# Fitting a minibinder to the strands and helices of a glycosyltransferase

This site poses two chemical problems at once. Its strands offer backbone groups that need hydrogen-bond partners, while the side chains around them mix aromatic and aliphatic surface with charged and polar groups. A binder has to line up with that backbone and still present suitable chemistry to each side chain it covers.

Our target is a glycosyltransferase family 2 protein from Bacteroidaceae, possibly a single domain of it, and our binder is a 77-residue miniprotein. The structures are all computed, so every effect on binding is a prediction rather than a measurement.

Here is the target: MNTPLVSIIIPAYNATEYIEAMLDCIIGQTYKNIEVILINDGSTDDTLDKIQKYASLDSRIVVLDVPNGGVSHARNLGIKRAKEENLLFFFDSDDIVDAYAVEHCINYMASNHTPCGHLWV

And here is the starting design: QKFKDYFFFIFIEFYPDGSIRSVTVVAMPDKLDSLYFPNALAFKSLKEMEEYAEKVDNPKVKEALKRQIDLLKEAAQ

This is the structural model for those sequences.
């Protein structure tokens, strides 16, 4: 199956309590053709240390470490870093998603249902 | 504007009790449409997606979706 590359854009600011659970969800996706762009938005806790540890273990993860500028600015930086032809998925640092979330979304878009898809987990 | 040549798709995950697990916006460069998603139905602009969000009946879904759209509009600046 021909599978497009997906860029997952995740801003993170003082997300130490939930960033690891979120990243476990992302690296565990059944859809493998992903790049993960994590933007550390000037965190003052150990968020950066945690995301750098994940990046050392999974080569699909890119970390951008920047001064605090807010979620929208961080998303902008992620958009600019993403490969030009990629689908862009926007996740928050405290999201929990099903292991099939990306694959299901891609399949839903391909099946011509509606511009709004759902997954019951 | 940064998202001029993108189509948009909304994806929502629910817990078994019907509460929102996540709301995600997907931005698709229109170049991908013909190759991977030739028949996909998608919003053709952030404005079109915003108009959809205003008509959503579920207030928790509406609020979550509007938040994601507003953040993308600001990111597109």
């Amino acid at each position: 199956m021909n599978t497009p590359l997906v860029s997952i854009i995740i801003p993170a600011y003082n997300a130490t309590e939930y960033i690891e659970a979120m990243l476990d969800c992302i690296i565990g996706q059944t859809y493998k053709n992903i790049e993960v762009i994590l933007i550390n938005d000037g965190s003052t806790d150990d968020t950066l240390d945690k995301i750098q540890k994940y990046a050392s273990l999974d080569s699909r993860i890119v970390v951008l470490d920047v001064p605090n500028g807010g979620v929208s600015h961080a998303r902008n930086l992620g958009i600019k870093r993403a490969k030009e032809e990629n689908l862009l998925f926007f996740f928050d640092s405290d999201d929990i998603v099903d292991a099939y979330a990306v694959e299901h979304c891609i399949n839903y878009m391909a099946s011509n249902h509606t511009p709004c898809g759902h997954l019951w987990v | 504007q940064k998202f001029k040549d993108y189509f948009f798709f909304i994806f929502i995950e629910f817990y078994p009790d019907g509460s929102i697990r996540s709301v995600t916006v997907v931005a698709m460069p229109d170049k991908l449409d013909s190759l991977y998603f030739p028949n996909a139905l998608a919003f053709k602009s952030l404005k079109e997606m915003e108009e959809y969000a205003e008509k959503v009946d579920n207030p928790k879904v509406k609020e979550a979706l509007k938040r994601q759209i507003d953040l993308l509009k600001e990111a597109a600046q």

In the starting model, the binder's first strand pairs with the target from P115 to V121, and its second strand pairs with target L88 and F90. Its first helix lies near the target's N terminus, and its third helix meets the target helix carrying S72, R75 and N76. Each variant is made from the best design so far and compared with it.

## The binder's helices and neighboring loops

We begin with L72M, which the calculation strongly disfavors. Binder L72 sits in the third helix, against the ring of target F90. Methionine is also hydrophobic, though longer, unbranched and more flexible. The variant cannot be placed reliably on the target, and the original contact does not explain so large an effect. We keep the starting design.

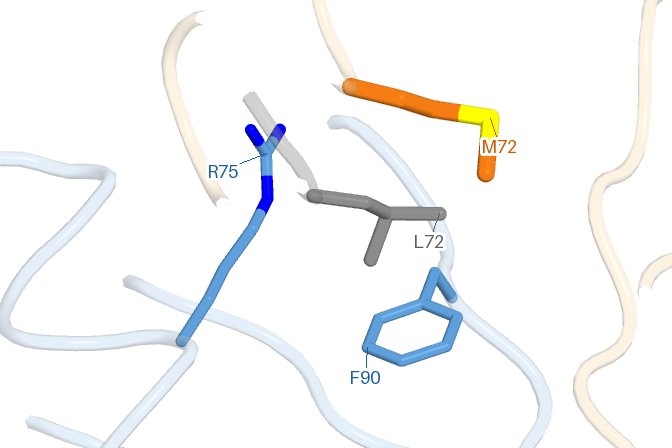
L72M is shown with target R75 and F90, with the old side chain in gray, the new one in orange and target residues in blue. In every panel, a dashed line is a polar contact in that particular model; the text goes by what most predictions agree on, which may be fewer bonds.

Next comes K31I+Y36H, and this pair is heavily disfavored. Both positions belong to the binder's first helix, where K31 forms a salt bridge with target E85 and Y36 rests against target N2, T3 and P4. Isoleucine removes the charge, and histidine offers a smaller, more polar ring. Either change could matter, but they come together and yield no trustworthy complex, so we cannot divide the blame.

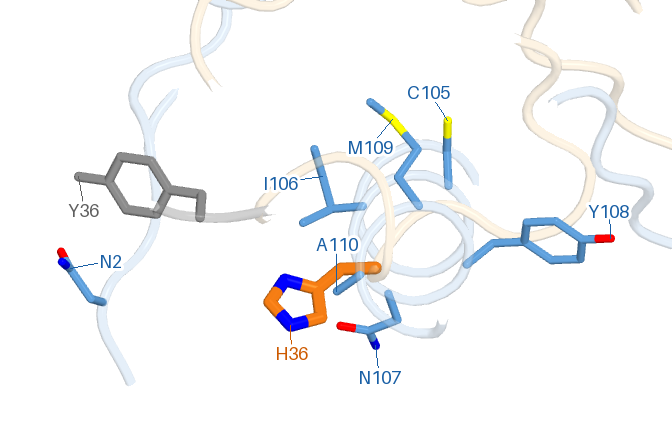
Y36H is overlaid on the earlier design's pose, with target N2 and C105 through A110.

A75L is disfavored by a wide margin. Binder A75, near the end of the third helix, lies against target N76 and hydrogen-bonds to it through its own backbone. Alanine lets helices approach closely, so leucine may be too bulky here. That remains an inference, because the variant's position on the target is uncertain.

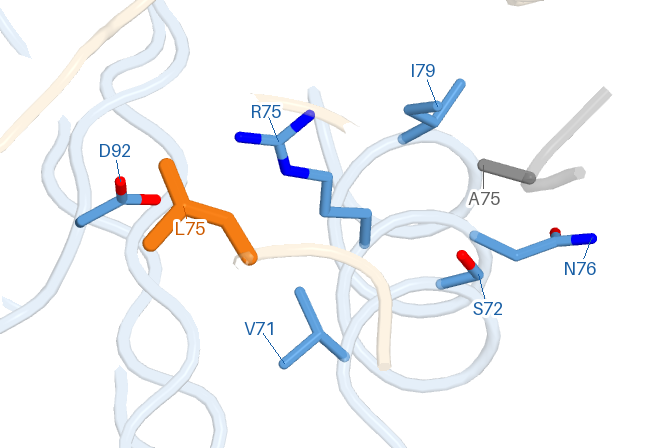
A75L is superimposed on the earlier pose, among target residues including S72, R75 and N76.

With A42F, the calculation comes down firmly against the variant. Binder A42 is a loop residue that only grazes target P115. A large ring could in principle extend that contact, but no dependable arrangement emerges. Perhaps the loop has no room for it, since a light contact need not mean an empty pocket.

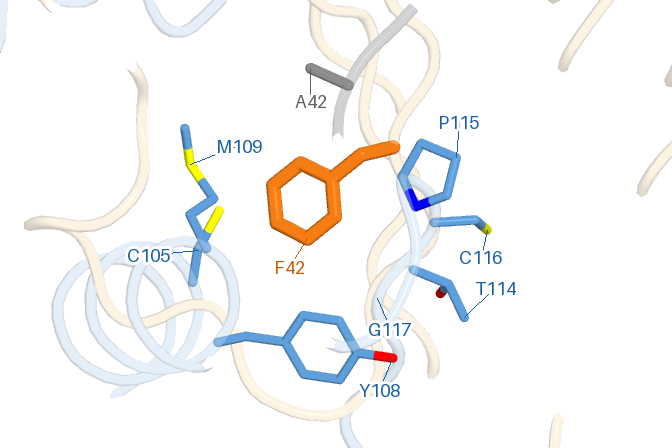
A42F is laid onto the earlier pose, with target residues including M109, T114, P115 and C116.

The pair F37Y+Q77S is also strongly disfavored. Binder F37 reaches from a loop into a hydrophobic cluster of target P4, L87, I106, M109 and A110, whereas the binder's terminal Q77 just brushes target N76. Burying a hydroxyl without a partner is costly, which makes the tyrosine a plausible suspect. Still, neither substitution is tested alone, and the new contacts are unresolved.

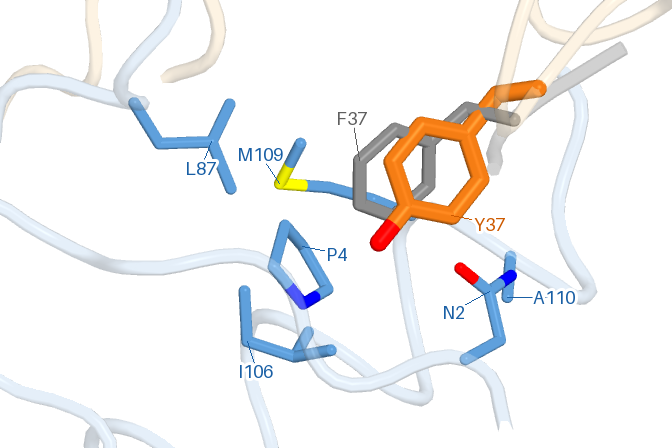
F37Y appears with target N2, P4, L87, I106, M109 and A110.

R67T fares far worse in the calculation than the starting design. From the third helix, binder R67 makes a salt bridge with target D92. Threonine has neither the reach nor the charge for that, and its branching near the backbone suits helices poorly. Without a credible model of the complex, we cannot tell whether either matters.

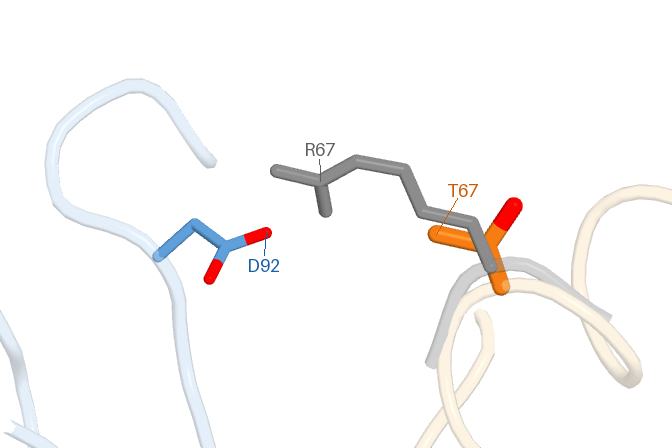
R67T is shown with target D92.

## The paired strands and their borders

Now take F11L, a substitution that is sharply disfavored. Binder F11 projects from the first strand onto target H104, C105, G117 and L119. Leucine keeps the hydrophobic character but changes the shape, and the modeled complex becomes unreliable. Its particular shape may fit poorly in this design, although that does not establish a need for an aromatic ring.

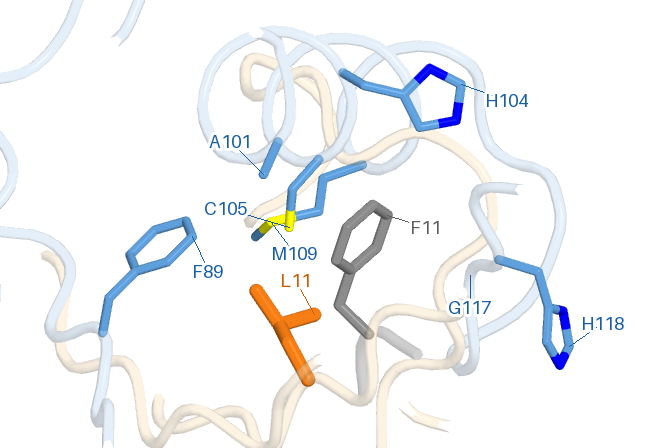
F11L is overlaid on the earlier pose, with target residues including H104, C105, M109 and G117.

For Y36W, the result is again a strongly disfavored variant. Binder Y36 covers target N2, T3 and P4, and tryptophan would put a broader ring there without the hydroxyl. We get no clear picture of where it would settle. This time the substitution stands alone, suggesting that aromatic character by itself is not enough at this position.

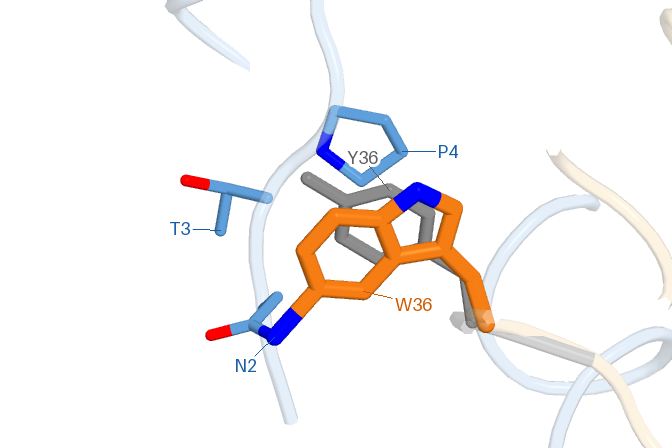
Y36W is drawn beside target N2, T3 and P4.

V25M+A27Y is heavily disfavored by the calculation. In the binder's second strand, V25 pairs backbone to backbone with target F90, while A27 pairs with target L88 and also nestles against it. The larger replacements could in principle keep those hydrogen bonds, but their bulk may disturb the alignment. The variant has no well-defined placement, and either substitution could be responsible.

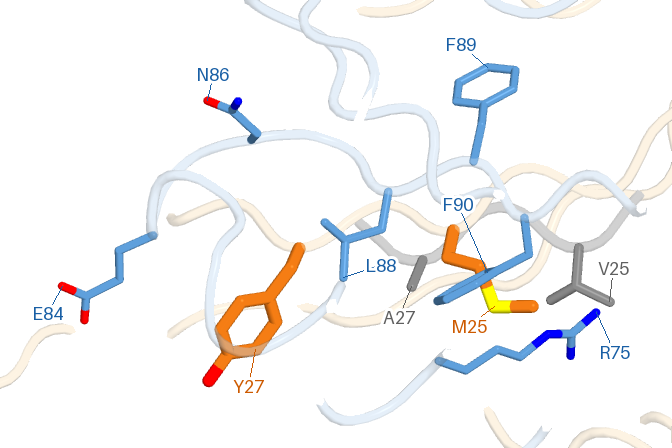
V25M+A27Y is laid onto the earlier pose, with target residues including N86, L88 and F90.

Turning to F3R, we find it disfavored by a large margin. Binder F3, in the N-terminal loop, leans on target I79. Arginine brings a charged group to a hydrocarbon side chain that cannot compensate for its lost water. This mismatch is a reasonable explanation, though the model is too uncertain to show the arginine's contacts.

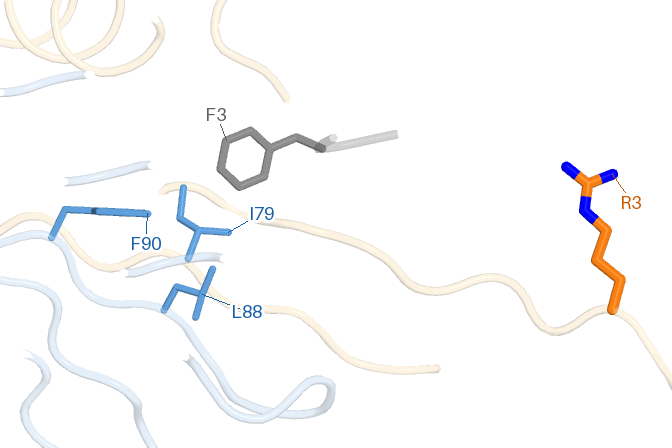
F3R is superimposed on the earlier pose, with target I79, L88 and F90.

V26A is strongly disfavored as well. Binder V26 sits in the second strand and touches target F89 and M109, bridging a target strand and a target helix. Trimming it to alanine probably leaves a gap in that hydrophobic packing, although no convincing complex is available to confirm it.

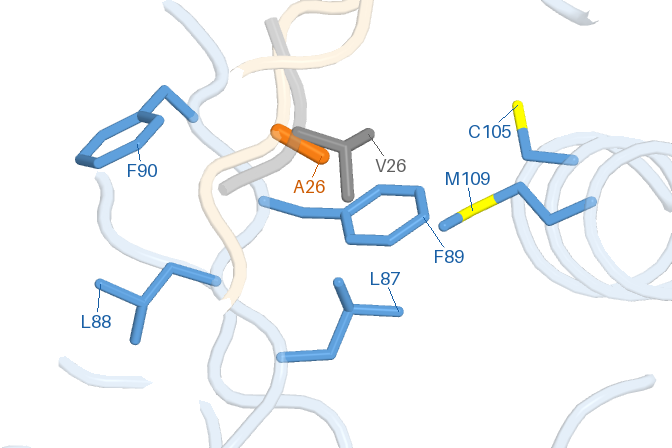
V26A is shown among target residues including F89, C105 and M109.

With P29Y, the calculation greatly prefers the design we already have. Binder P29 lies toward the end of the second strand, against target E85 and N86. Tyrosine both releases proline's backbone constraint and adds a large ring. Either might explain why the variant finds no reliable seat on the target.

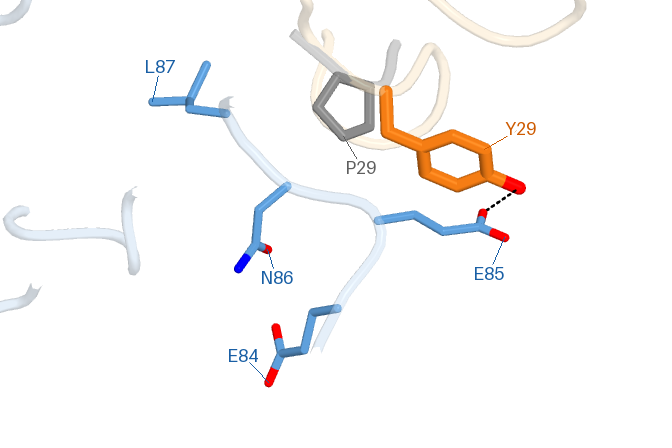
P29Y appears with target E84, E85, N86 and L87.

Y6I, too, is sharply disfavored. Binder Y6, in the first strand, lies against target L88. Isoleucine generally suits strands, but it may lack the reach or flat surface that this contact uses. Its own contacts cannot be assigned, and the starting sequence remains the best design so far.

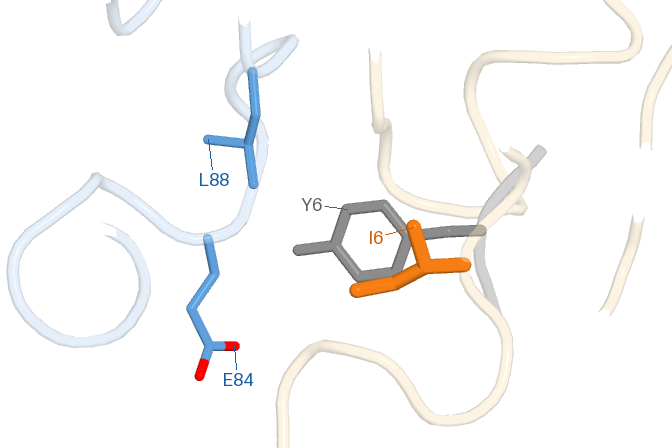
Y6I is drawn with target E84 and L88.

Now take E13F, a substitution that is favored by the calculation. Binder E13, in the first strand, touches target V97 and L119 and hydrogen-bonds to the backbone of target D98. It also holds its negative charge close to that of D98. Phenylalanine gives up the hydrogen bond and the V97 contact, keeps L119, and reaches target A101 and C105. The likely benefit is relief of charge repulsion together with better burial of hydrophobic surface.

The neighbors adjust too. Binder F11 trades target H104 for Y108 and M109, binder I12 gains contact with target C116, and binder N39 no longer rests against target N112. We carry E13F forward.

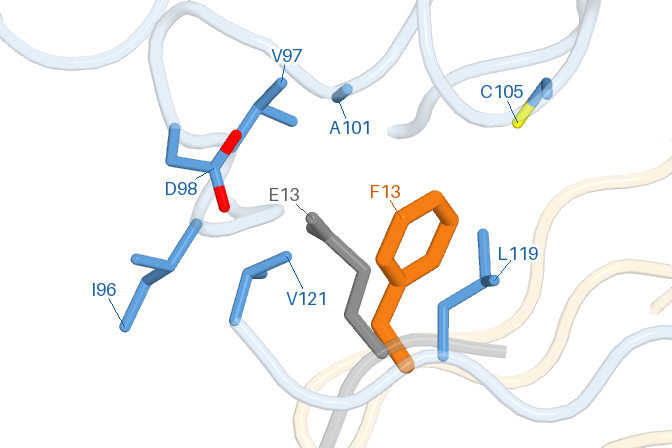
E13F is shown among target residues including V97, D98, A101, C105 and L119.

On that background, F11K is strongly disfavored. Binder F11 now lies among target C105, Y108, M109, G117 and L119, a largely nonpolar environment with no acidic partner for lysine. The cost of burying a charge is the likely problem, although the variant's geometry is unresolved. We retain F11.

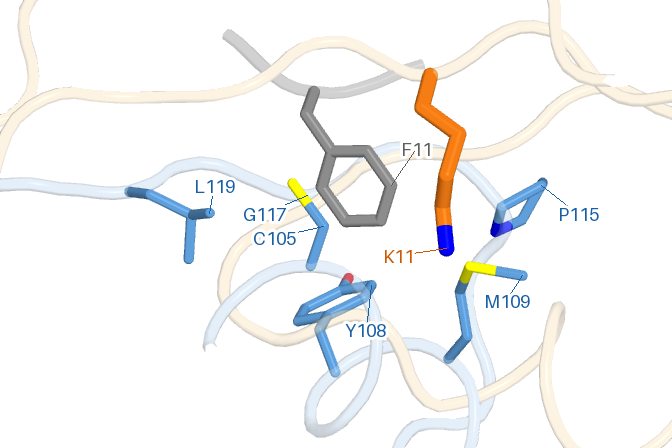
F11K is overlaid on the earlier pose, with target residues including C105, Y108, M109 and L119.

## The flanking loops and third helix

Next comes F3L+L41T, and the calculation favors this pair. In the best design so far, binder F3 contacts target I79, L88 and F90. Leucine keeps only I79, but unlike the earlier arginine it leaves the position hydrophobic. In another loop, binder L41 now rests on target H113, and threonine preserves that contact while adding a hydrogen bond to the H113 backbone.

A small polar side chain may suit that target loop, but we cannot credit either substitution separately. Both go forward alongside E13F.

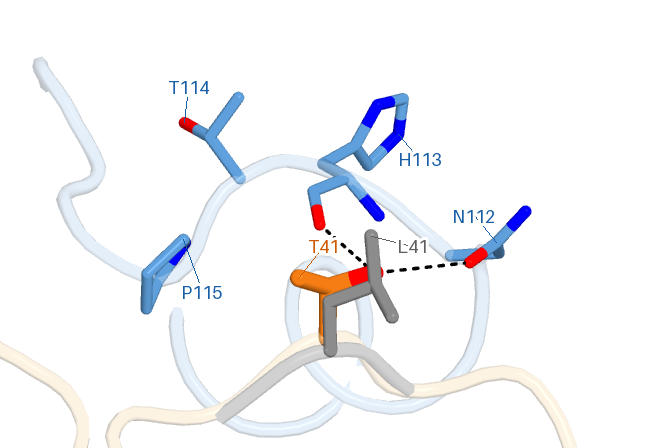
L41T appears with target N112, H113, T114 and P115.

We return to L72M, and here it is favored by the calculation. Binder L72 touches target F90, while methionine keeps F90 and also reaches target R75. Its flexible chain plausibly spans the space between the ring and the arginine. Elsewhere, binder V25 gains packing against target F90, and the backbone of binder Q77 hydrogen-bonds to target N76, while binder T41 loses its hydrogen bond to target H113.

Recall that this same substitution is strongly disfavored in the starting design. Its predicted effect therefore depends on the rest of the sequence, though the contacts do not reveal why. M72 joins the best design so far.

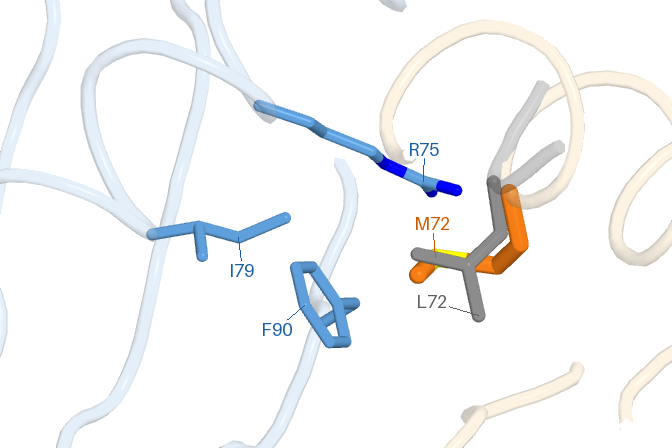
L72M is drawn with target R75, I79 and F90.

## The hydrophobic face of the first strand

With F11I, the calculation is essentially indifferent. Binder I11 retains target C105, Y108 and L119 but gives up the phenylalanine's contacts with M109 and G117. Binder F13 exchanges target A101 for V121, binder F43 picks up target C116 as binder I12 loses it, and binder F14 loses its backbone pairing with target V121.

These gains and losses may roughly cancel, so a ring appears dispensable in this design. Isoleucine's preference for strands could explain why it fares better than leucine, but the two are tested in different backgrounds. We keep F11.

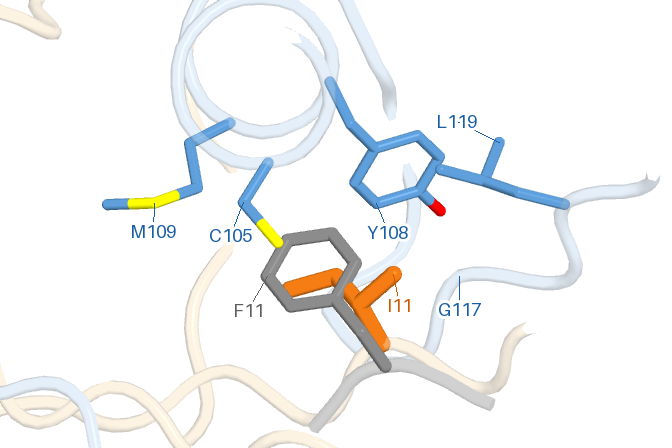
F11I is shown with target C105, Y108, M109, G117 and L119.

## The interface as a whole

The best design overall carries F3L+E13F+L41T+L72M. The calculation strongly favors it over the start, and its interface is predicted with confidence.

Its sequence is: QKLKDYFFFIFIFFYPDGSIRSVTVVAMPDKLDSLYFPNATAFKSLKEMEEYAEKVDNPKVKEALKRQIDLMKEAAQ

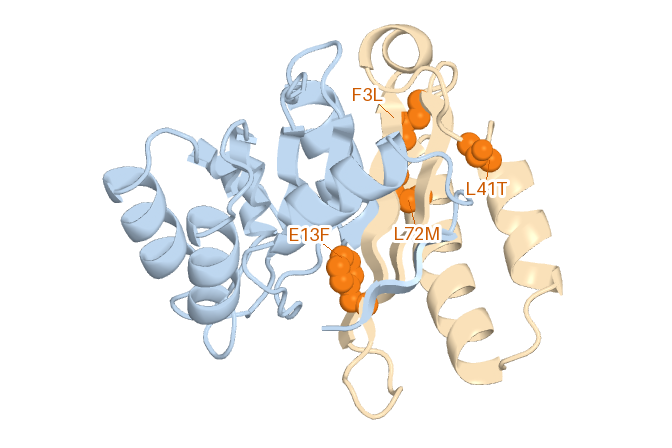
The whole final complex is shown with the target in pale blue, the binder in pale orange and the side chains that differ from the start as orange spheres.

So what does this target want from a binder? The predictions favor paired strands with closely fitted hydrophobic side chains. Binder I10, I12 and F14 pair with the target backbone between P115 and V121, while binder V25 and A27 pair with target F90 and L88. On that framework, binder position 13 does better with phenylalanine than with an acid beside target D98. Position 11 takes phenylalanine or, in the final background, isoleucine, and position 26 prefers valine to alanine.

Around the strands, the favored binder keeps Y6 on target L88, P29 beside target E85 and N86, Y36 at the target's N terminus, and F37 in the cluster around target I106 and M109. It has a hydrophobic residue at position 3, with leucine supported only in combination with T41. Methionine is preferred at position 72 once the other substitutions are present. Polar contacts complete the interface, including binder K31 with target E85 and binder Q68 with target R75 and D92. Binder R67 stays, although its original salt bridge is absent from the final model.

The predictions argue against positive charge at binder positions 3 and 11, against bulky replacements for A42 and A75, and against enlarging V25 and A27 together. They also call for care with conservative changes such as F11L and Y36W, and for judging each substitution in the sequence that will carry it.